Editing a minibinder against a DUF4262 protein

The target is a bacterial DUF4262 domain-containing protein.

Target sequence: MLVMSANFDQEILEKIASFGCSVVHIPAEDDLPPFSFSVGITKTVAAPELIVIGLRQELAHVLINDYYEHLRGGETFRAGERYAGFLEGFDVVMARVAESFYEEYLGYNLGFYEGANFEVLQLIYPNTQGFWPWEAEADAWFRARQPLLQEEGR

Starting binder: MKEDIEKLYEEFRKKLRKKKKNVGAVLILESDSGEKVLFIAILLDDDGKIVFVIYVVDAETGEELDDYKFYIKNEEDKEKVIKKVKEIVGEN

Predicted complex (target, then binder):
Amino acid sequence: MLVMSANFDQEILEKIASFGCSVVHIPAEDDLPPFSFSVGITKTVAAPELIVIGLRQELAHVLINDYYEHLRGGETFRAGERYAGFLEGFDVVMARVAESFYEEYLGYNLGFYEGANFEVLQLIYPNTQGFWPWEAEADAWFRARQPLLQEEGR
Amino acid sequence: MKEDIEKLYEEFRKKLRKKKKNVGAVLILESDSGEKVLFIAILLDDDGKIVFVIYVVDAETGEELDDYKFYIKNEEDKEKVIKKVKEIVGEN
Repeated sequence: MLVMSANFDQEILEKIASFGCSVVHIPAEDDLPPFSFSVGITKTVAAPELIVIGLRQELAHVLINDYYEHLRGGETFRAGERYAGFLEGFDVVMARVAESFYEEYLGYNLGFYEGANFEVLQLIYPNTQGFWPWEAEADAWFRARQPLLQEEGR
Repeated sequence: MKEDIEKLYEEFRKKLRKKKKNVGAVLILESDSGEKVLFIAILLDDDGKIVFVIYVVDAETGEELDDYKFYIKNEEDKEKVIKKVKEIVGEN
């Protein structure tokens, strides 16, 4: 048994065992954006987990599954790089998630790995005009829907 | 716009022909007036059925305006999706 303190979510464990990873969806609440993330990818294929913020679960699920399928095909993804093929017509950026965000966003991974011994990439997407959430040209709501998890608390 | 949906469908079909599990494809469009943004995905549901989902937001505020879901069994169902997207893209 790889994992767990008592009472870890059985459905997550079953998906990891059968498919190689699980995707967890956290719905929007108040002004907090929805987010989705993988659990188990690092165990299965020794690659970073993925988080997507600001998209409805159906879209995020597609993106995370595509990421996993690319990894299973032997591809690798590096922080700071742009990648085509996830969104029709737009590149995405993969960016390293700072460990300081793990407790707020990645609790299931902390439980599954019994600590922070895993890496996470954030898949970041641009708006329809091609502006990224770190660019002032992107509308305020668009920037707010994709909190950037790269800056540590200092 | 019709070309965008056809391209999305073809990308999905390409993945399906490669027998990838949990296949899907995602597209983001803006309406002609720029007042709406459409988040569109095609995917397999848990029962293996092909579904398109469309989420429409206000481009200025990000407010959710509408959502749609279409199950695809044939080309006629795909044409319904194209018709709906054309409606939304051409609205102000």

All structures and effects on binding here are computed predictions, not measurements.

1. Q: With asparagine 22 to serine, valine 26 to lysine, leucine 27 to glutamate and valine 53 to serine, is the binder stronger or weaker than its parent sequence, the best design so far? A: Much weaker, by prediction. Val26, on the first strand, packs against target Leu59, Val62, Leu63 and Leu87. Lys26 reaches target Asp66 but loses the backbone hydrogen bond to target Glu88, and binder Lys15 loses its Asp66 salt bridge. Charge probably suits this hydrophobic patch poorly.

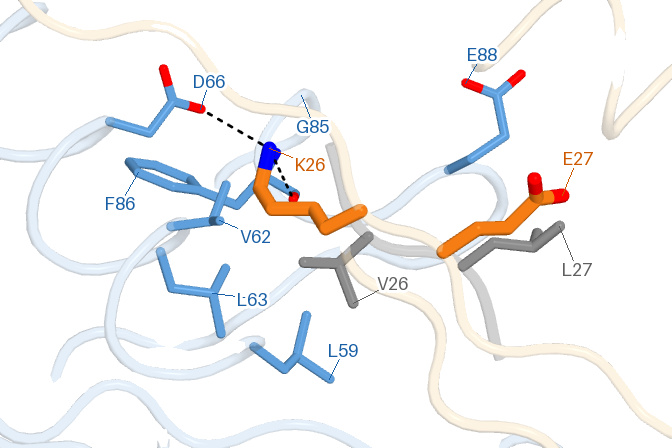
Valine 26 to lysine and leucine 27 to glutamate (old side chains gray, new orange), with target Leu59, Val62, Leu63, Asp66 and Glu88 in blue. The close-ups each come from a single predicted structure, whose polar contacts are dashed; only those that persist from model to model count as bonds in the text.

2. Q: What consequence do aspartate 58 to asparagine and glutamate 64 to arginine have? A: Predicted binding becomes far weaker. Binder position 58 only grazes target Trp141 either way. The likelier cause is loop residue 64, whose salt bridge with target Arg56 becomes a meeting of positive charges.

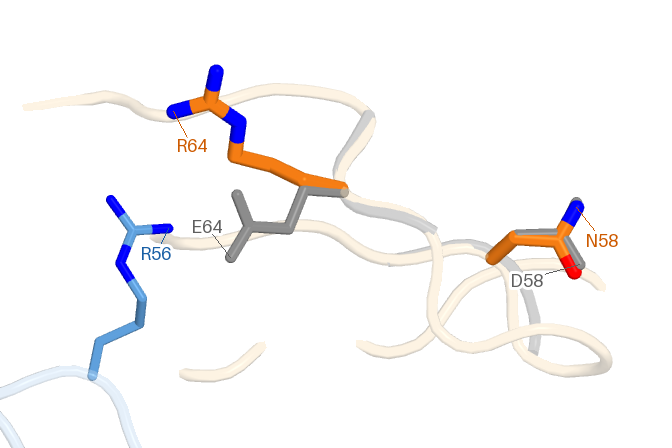
Glutamate 64 to arginine and aspartate 58 to asparagine, with target Arg56.

3. Q: Would lysine 7 to asparagine, glycine 24 to leucine, alanine 59 to tyrosine and glutamate 64 to glutamine improve on the parent sequence? A: No, a large predicted setback, with no reliable pose. In the parent, Gly24 lies near target Val62, Ala59 makes a backbone hydrogen bond to target Trp141, and Glu64 pairs with target Arg56. Added bulk or lost charge could be responsible.

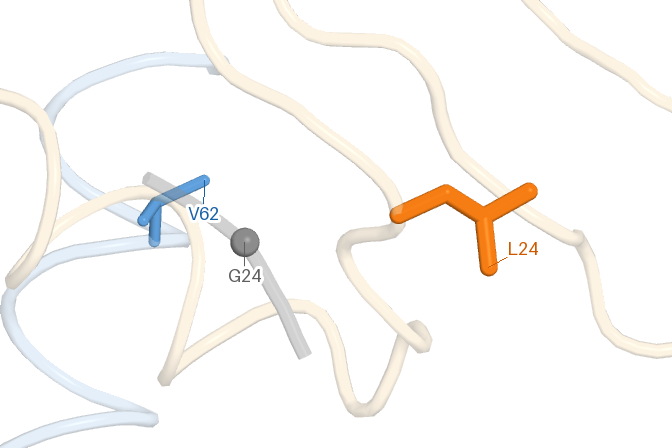
Glycine 24 to leucine, overlaid on the parent's pose, with target Val62.

4. Q: Say we introduce glutamate 11 to histidine, glycine 24 to valine, isoleucine 42 to lysine and valine 57 to methionine. Gain, loss or no real change? A: A large predicted loss, and the model cannot place the binder confidently. Strand residues Gly24 and Ile42 only brush target Val62, so contacts explain little. Enlarging the glycine or charging position 42 may disturb the binder's fold.

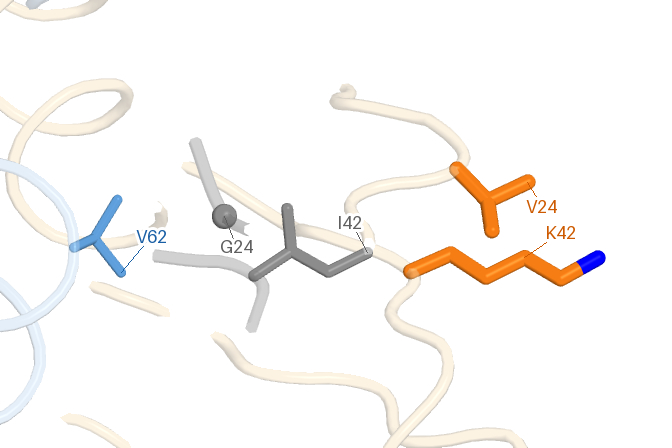
Isoleucine 42 to lysine and glycine 24 to valine, overlaid on the parent's pose, with target Val62.

5. Q: Do leucine 8 to serine and tyrosine 55 to lysine make a better binder? A: No, a far worse one in the model. Tyr55, on the third strand, rests against target Arg56 and Leu59 and hydrogen-bonds to target Glu58. Lys55 gives this up and sits near the like charge of target Arg145. That probably outweighs Ser8's new contact with target Glu88.

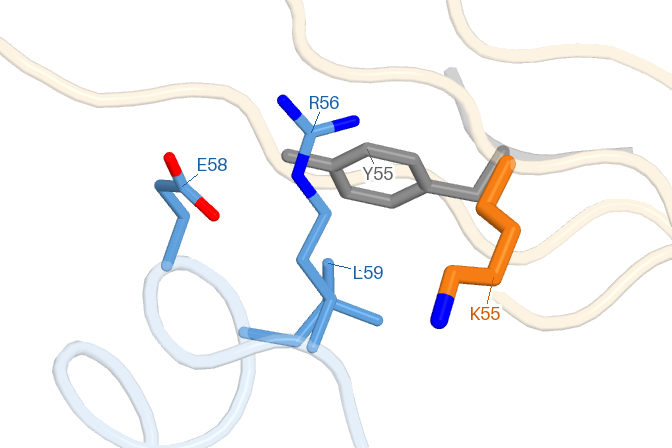
Tyrosine 55 to lysine, with target Arg56, Glu58 and Leu59.

6. Q: How do valine 26 to lysine and tyrosine 55 to leucine alter recognition of the target? A: Predicted recognition worsens sharply, leaving no dependable pose. Both original residues pack against target Leu59. Lysine again puts charge in the hydrophobic patch, and leucine may not replace a broad aromatic ring.

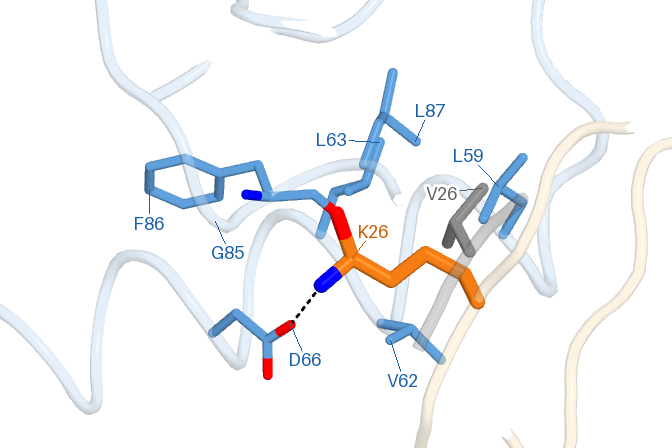
Valine 26 to lysine, with target Leu59, Val62, Leu63, Asp66 and Leu87.

7. Q: With lysine 18 to glutamate and valine 37 to isoleucine, would you call the binder stronger or weaker? A: Stronger, by prediction. Binder position 18 makes no lasting target contact either way. On the second strand, Ile37 keeps valine's contact with target Thr128 and also reaches target Trp141. This extra packing plausibly helps, though neither edit is tested alone. Both carry forward into the new parent sequence.

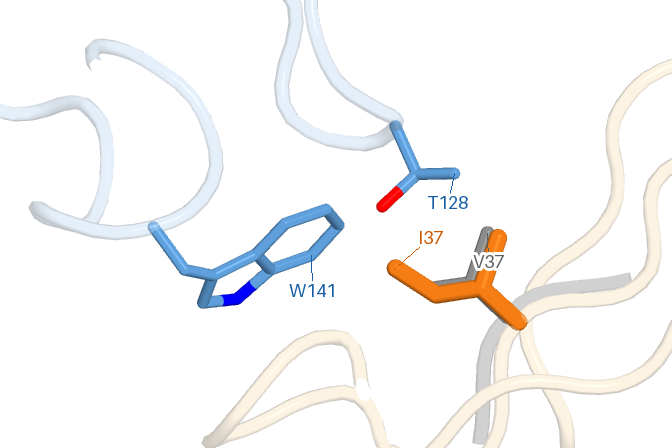
Valine 37 to isoleucine, with target Thr128 and Trp141.

8. Q: What consequence do alanine 25 to arginine and leucine 44 to phenylalanine have? A: Predicted binding becomes weaker. Ala25 barely meets the target, whereas Arg25 bonds to the backbone of target Gly85 and pairs with target Glu88. Position 44 stays off the interface. Binder Leu43 and Val53 lose contact with target Glu58, so the added bulk may shift the sheet.

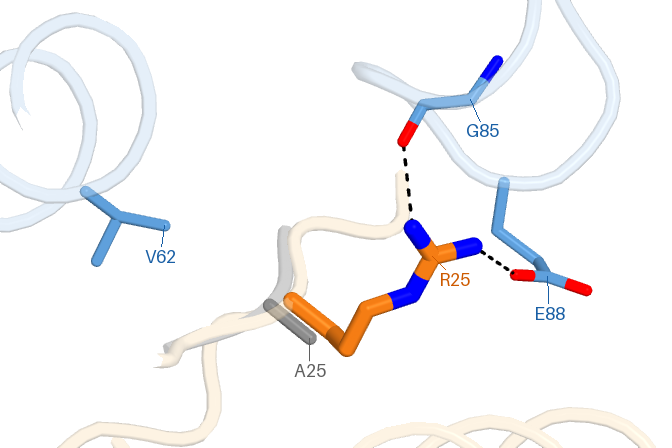
Alanine 25 to arginine, with target Val62, Gly85 and Glu88.

9. Q: Would glutamate 11 to aspartate, lysine 21 to arginine, valine 26 to glycine and glutamate 64 to leucine improve on the parent sequence? A: No, a major predicted setback. Gly26 keeps the backbone bond to target Glu88 but loses valine's hydrophobic packing, and Leu64 cannot form the salt bridge with target Arg56. Both losses probably matter. Asp11 remains near the like charge of Glu88, while Arg21 approaches that of target Arg72.

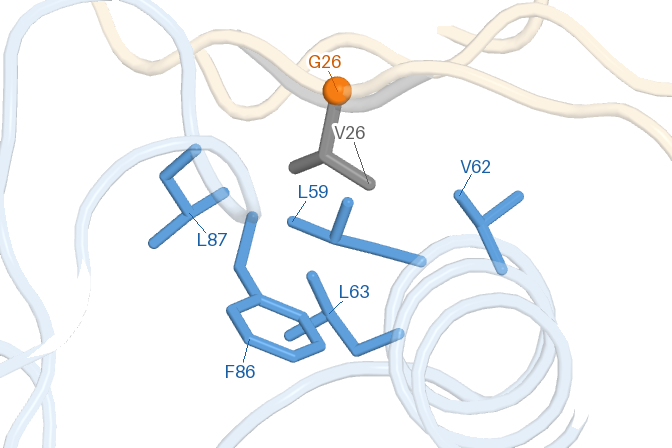
Valine 26 to glycine, with target Leu59, Val62, Leu63, Phe86 and Leu87.

10. Q: Say we introduce alanine 25 to leucine, isoleucine 28 to alanine, leucine 43 to tyrosine and threonine 61 to serine. Gain, loss or no real change? A: A predicted loss. Ala28 gives up isoleucine's packing on target Leu87, and Tyr43 keeps target Val62 but loses target Glu58. Leu25 and Ser61 only skim the target. Thinner packing is a plausible cause.

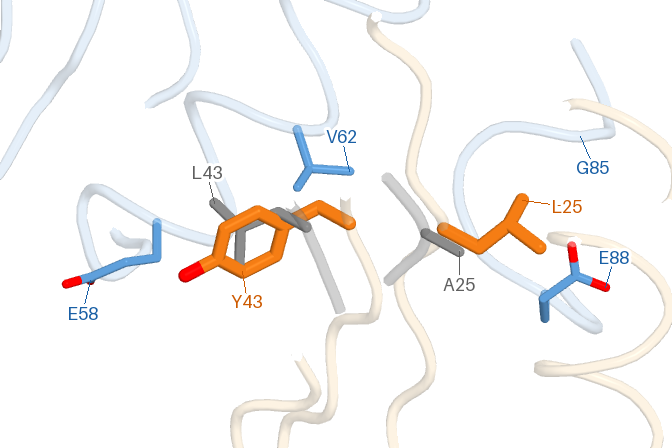
Leucine 43 to tyrosine and alanine 25 to leucine, with target Glu58, Val62, Gly85 and Glu88.

11. Q: Do alanine 25 to arginine and leucine 43 to isoleucine make a better binder? A: No, a worse one in the model. Arg25 again engages target Gly85 and Glu88, but Ile43 scarcely reaches target Glu58 and Val62, where leucine packs. Binder Val26 also loses Val62. The polar gains apparently do not repay the lost packing.

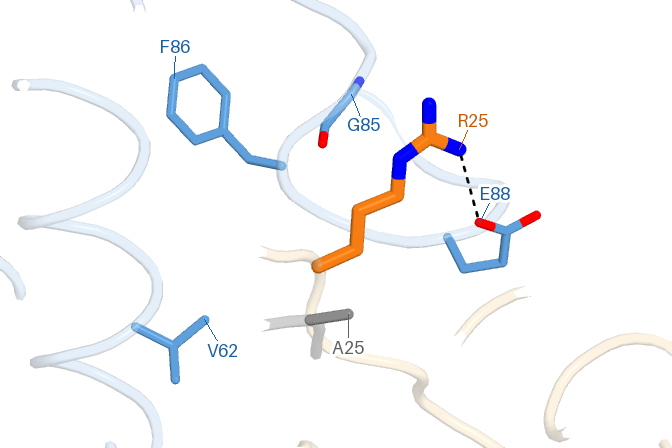
Alanine 25 to arginine, with target Val62, Gly85, Phe86 and Glu88.

12. Q: How do lysine 15 to arginine and threonine 61 to tryptophan alter recognition? A: Predicted recognition worsens. Arg15, on the first helix, keeps the salt bridge with target Asp66 and adds a hydrogen bond to target Gly85. Trp61, like threonine, only grazes target Trp141. Binder Leu43 loses target Val62, but the contacts do not clearly explain the decline.

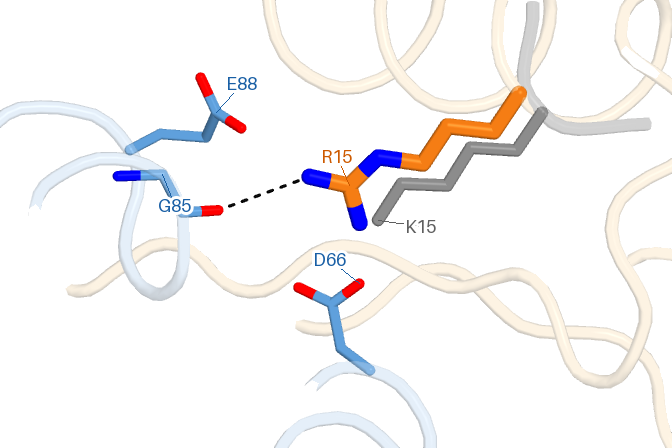
Lysine 15 to arginine, with target Asp66, Gly85 and Glu88.

13. Q: With glutamate 11 to lysine and leucine 43 to methionine, would you call the binder stronger or weaker? A: Neither; predicted binding is comparable. Lys11 replaces a like-charge encounter with a salt bridge to target Glu88 and bonds to the backbone of target Gly85. Met43 preserves leucine's contacts with target Glu58 and Val62. The better charge match brings no evident net gain, and the parent sequence stays.

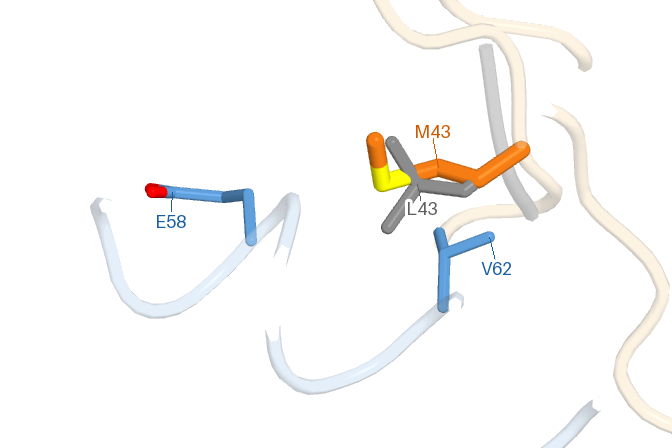
Leucine 43 to methionine, with target Glu58 and Val62.

14. Q: What consequence do lysine 21 to asparagine, asparagine 22 to methionine, glutamate 30 to leucine and alanine 59 to valine have? A: Predicted binding becomes far weaker, with no trustworthy pose. In the parent, these residues meet target Phe19, Asn65, Thr128 and Trp141, respectively. The loop at binder Ala59 may have little room, as in design 3, but the cause cannot be isolated.

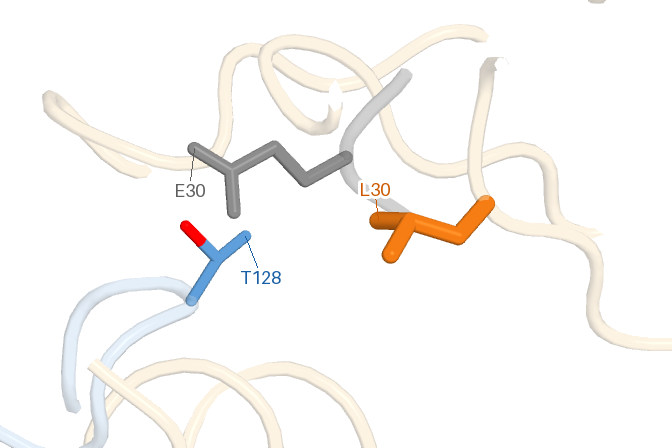
Glutamate 30 to leucine, overlaid on the parent's pose, with target Thr128.

15. Q: Would isoleucine 28 to serine and threonine 61 to serine improve on the parent sequence? A: No, a large predicted setback. Small, polar Ser28 loses the packing against target Leu87, and binder Glu30 and Ile37 slip off target Thr128. Position 61 stays peripheral. Together with design 10, this suggests that position 28 needs hydrophobic bulk.

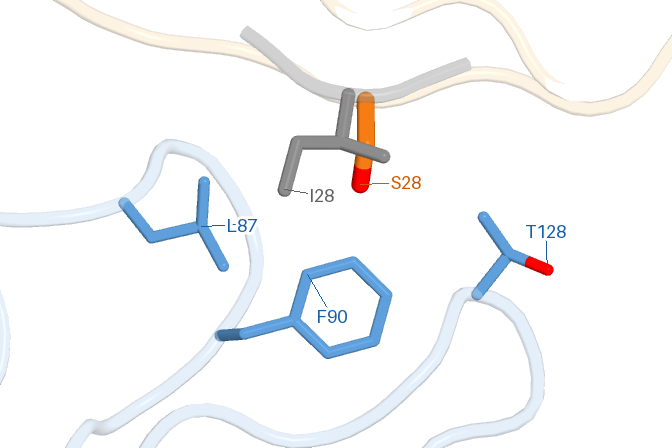
Isoleucine 28 to serine, with target Leu87, Phe90 and Thr128.

16. Q: Say we introduce glutamate 11 to lysine, lysine 19 to tyrosine, isoleucine 28 to methionine and tyrosine 55 to phenylalanine. Gain, loss or no real change? A: A predicted gain. Met28 keeps target Leu87 and extends to target Phe90, Asn127 and Thr128, probably filling that site better. Tyr19 gains contact with target Glu69, and Lys11 pairs with target Glu88. Phe55 retains the ring's packing without the hydrogen bond to target Glu58. No edit can be credited alone, and all carry forward.

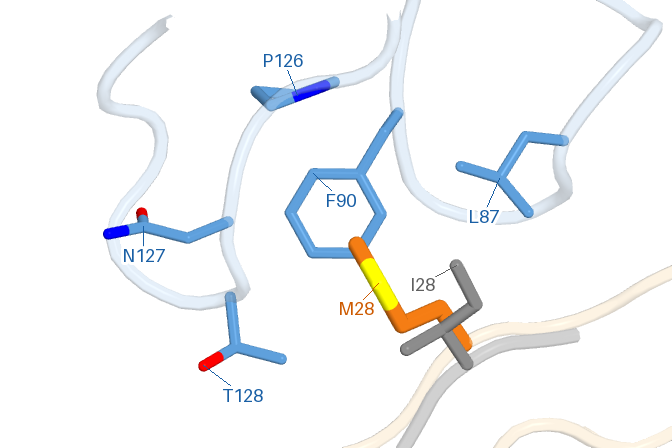
Isoleucine 28 to methionine, with target Leu87, Phe90, Pro126, Asn127 and Thr128.

Design 16, which includes the edits of design 7, is the best overall. It is predicted to bind far better than the start, with a confidently modelled interface.

Final binder: MKEDIEKLYEKFRKKLREYKKNVGAVLMLESDSGEKILFIAILLDDDGKIVFVIFVVDAETGEELDDYKFYIKNEEDKEKVIKKVKEIVGEN

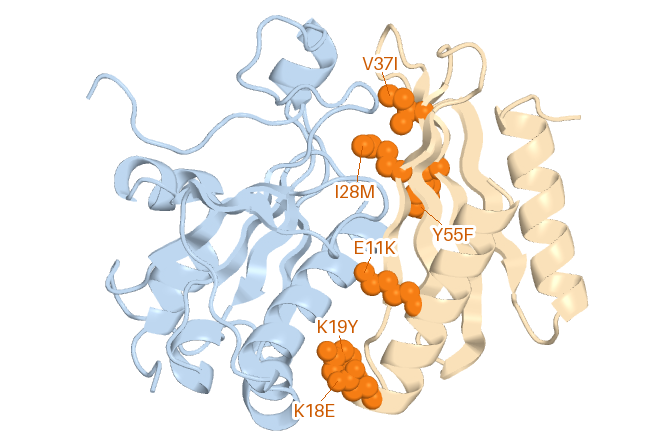
The final complex, with the target pale blue, the binder pale orange and side chains changed from the start as orange spheres.

The predictions favor a hydrophobic sheet face on the binder: valine at 26 against target Val62, Leu63 and Leu87, with its backbone bonded to Glu88; methionine at 28 toward target Phe90; isoleucine at 37 by target Thr128 and Trp141; and aromatic rings at 39 and 55 against target Leu59. Leucine or methionine suits binder position 43.

Around that face they favor complementary charges: binder Glu64 and Asp67 for target Arg56, Lys15 for target Asp66, and Lys11 for target Glu88, though that last pairing shows no benefit in design 13. The binder loop from 59 to 62 adds backbone hydrogen bonds to target Trp141 and Arg145.

They disfavor lysine at binder positions 26 and 55, shrinking 26 or 28, removing the negative charge at 64, and enlarging Gly24, Ala25 or Ala59. Every design combines edits, so these position-by-position preferences remain inferences.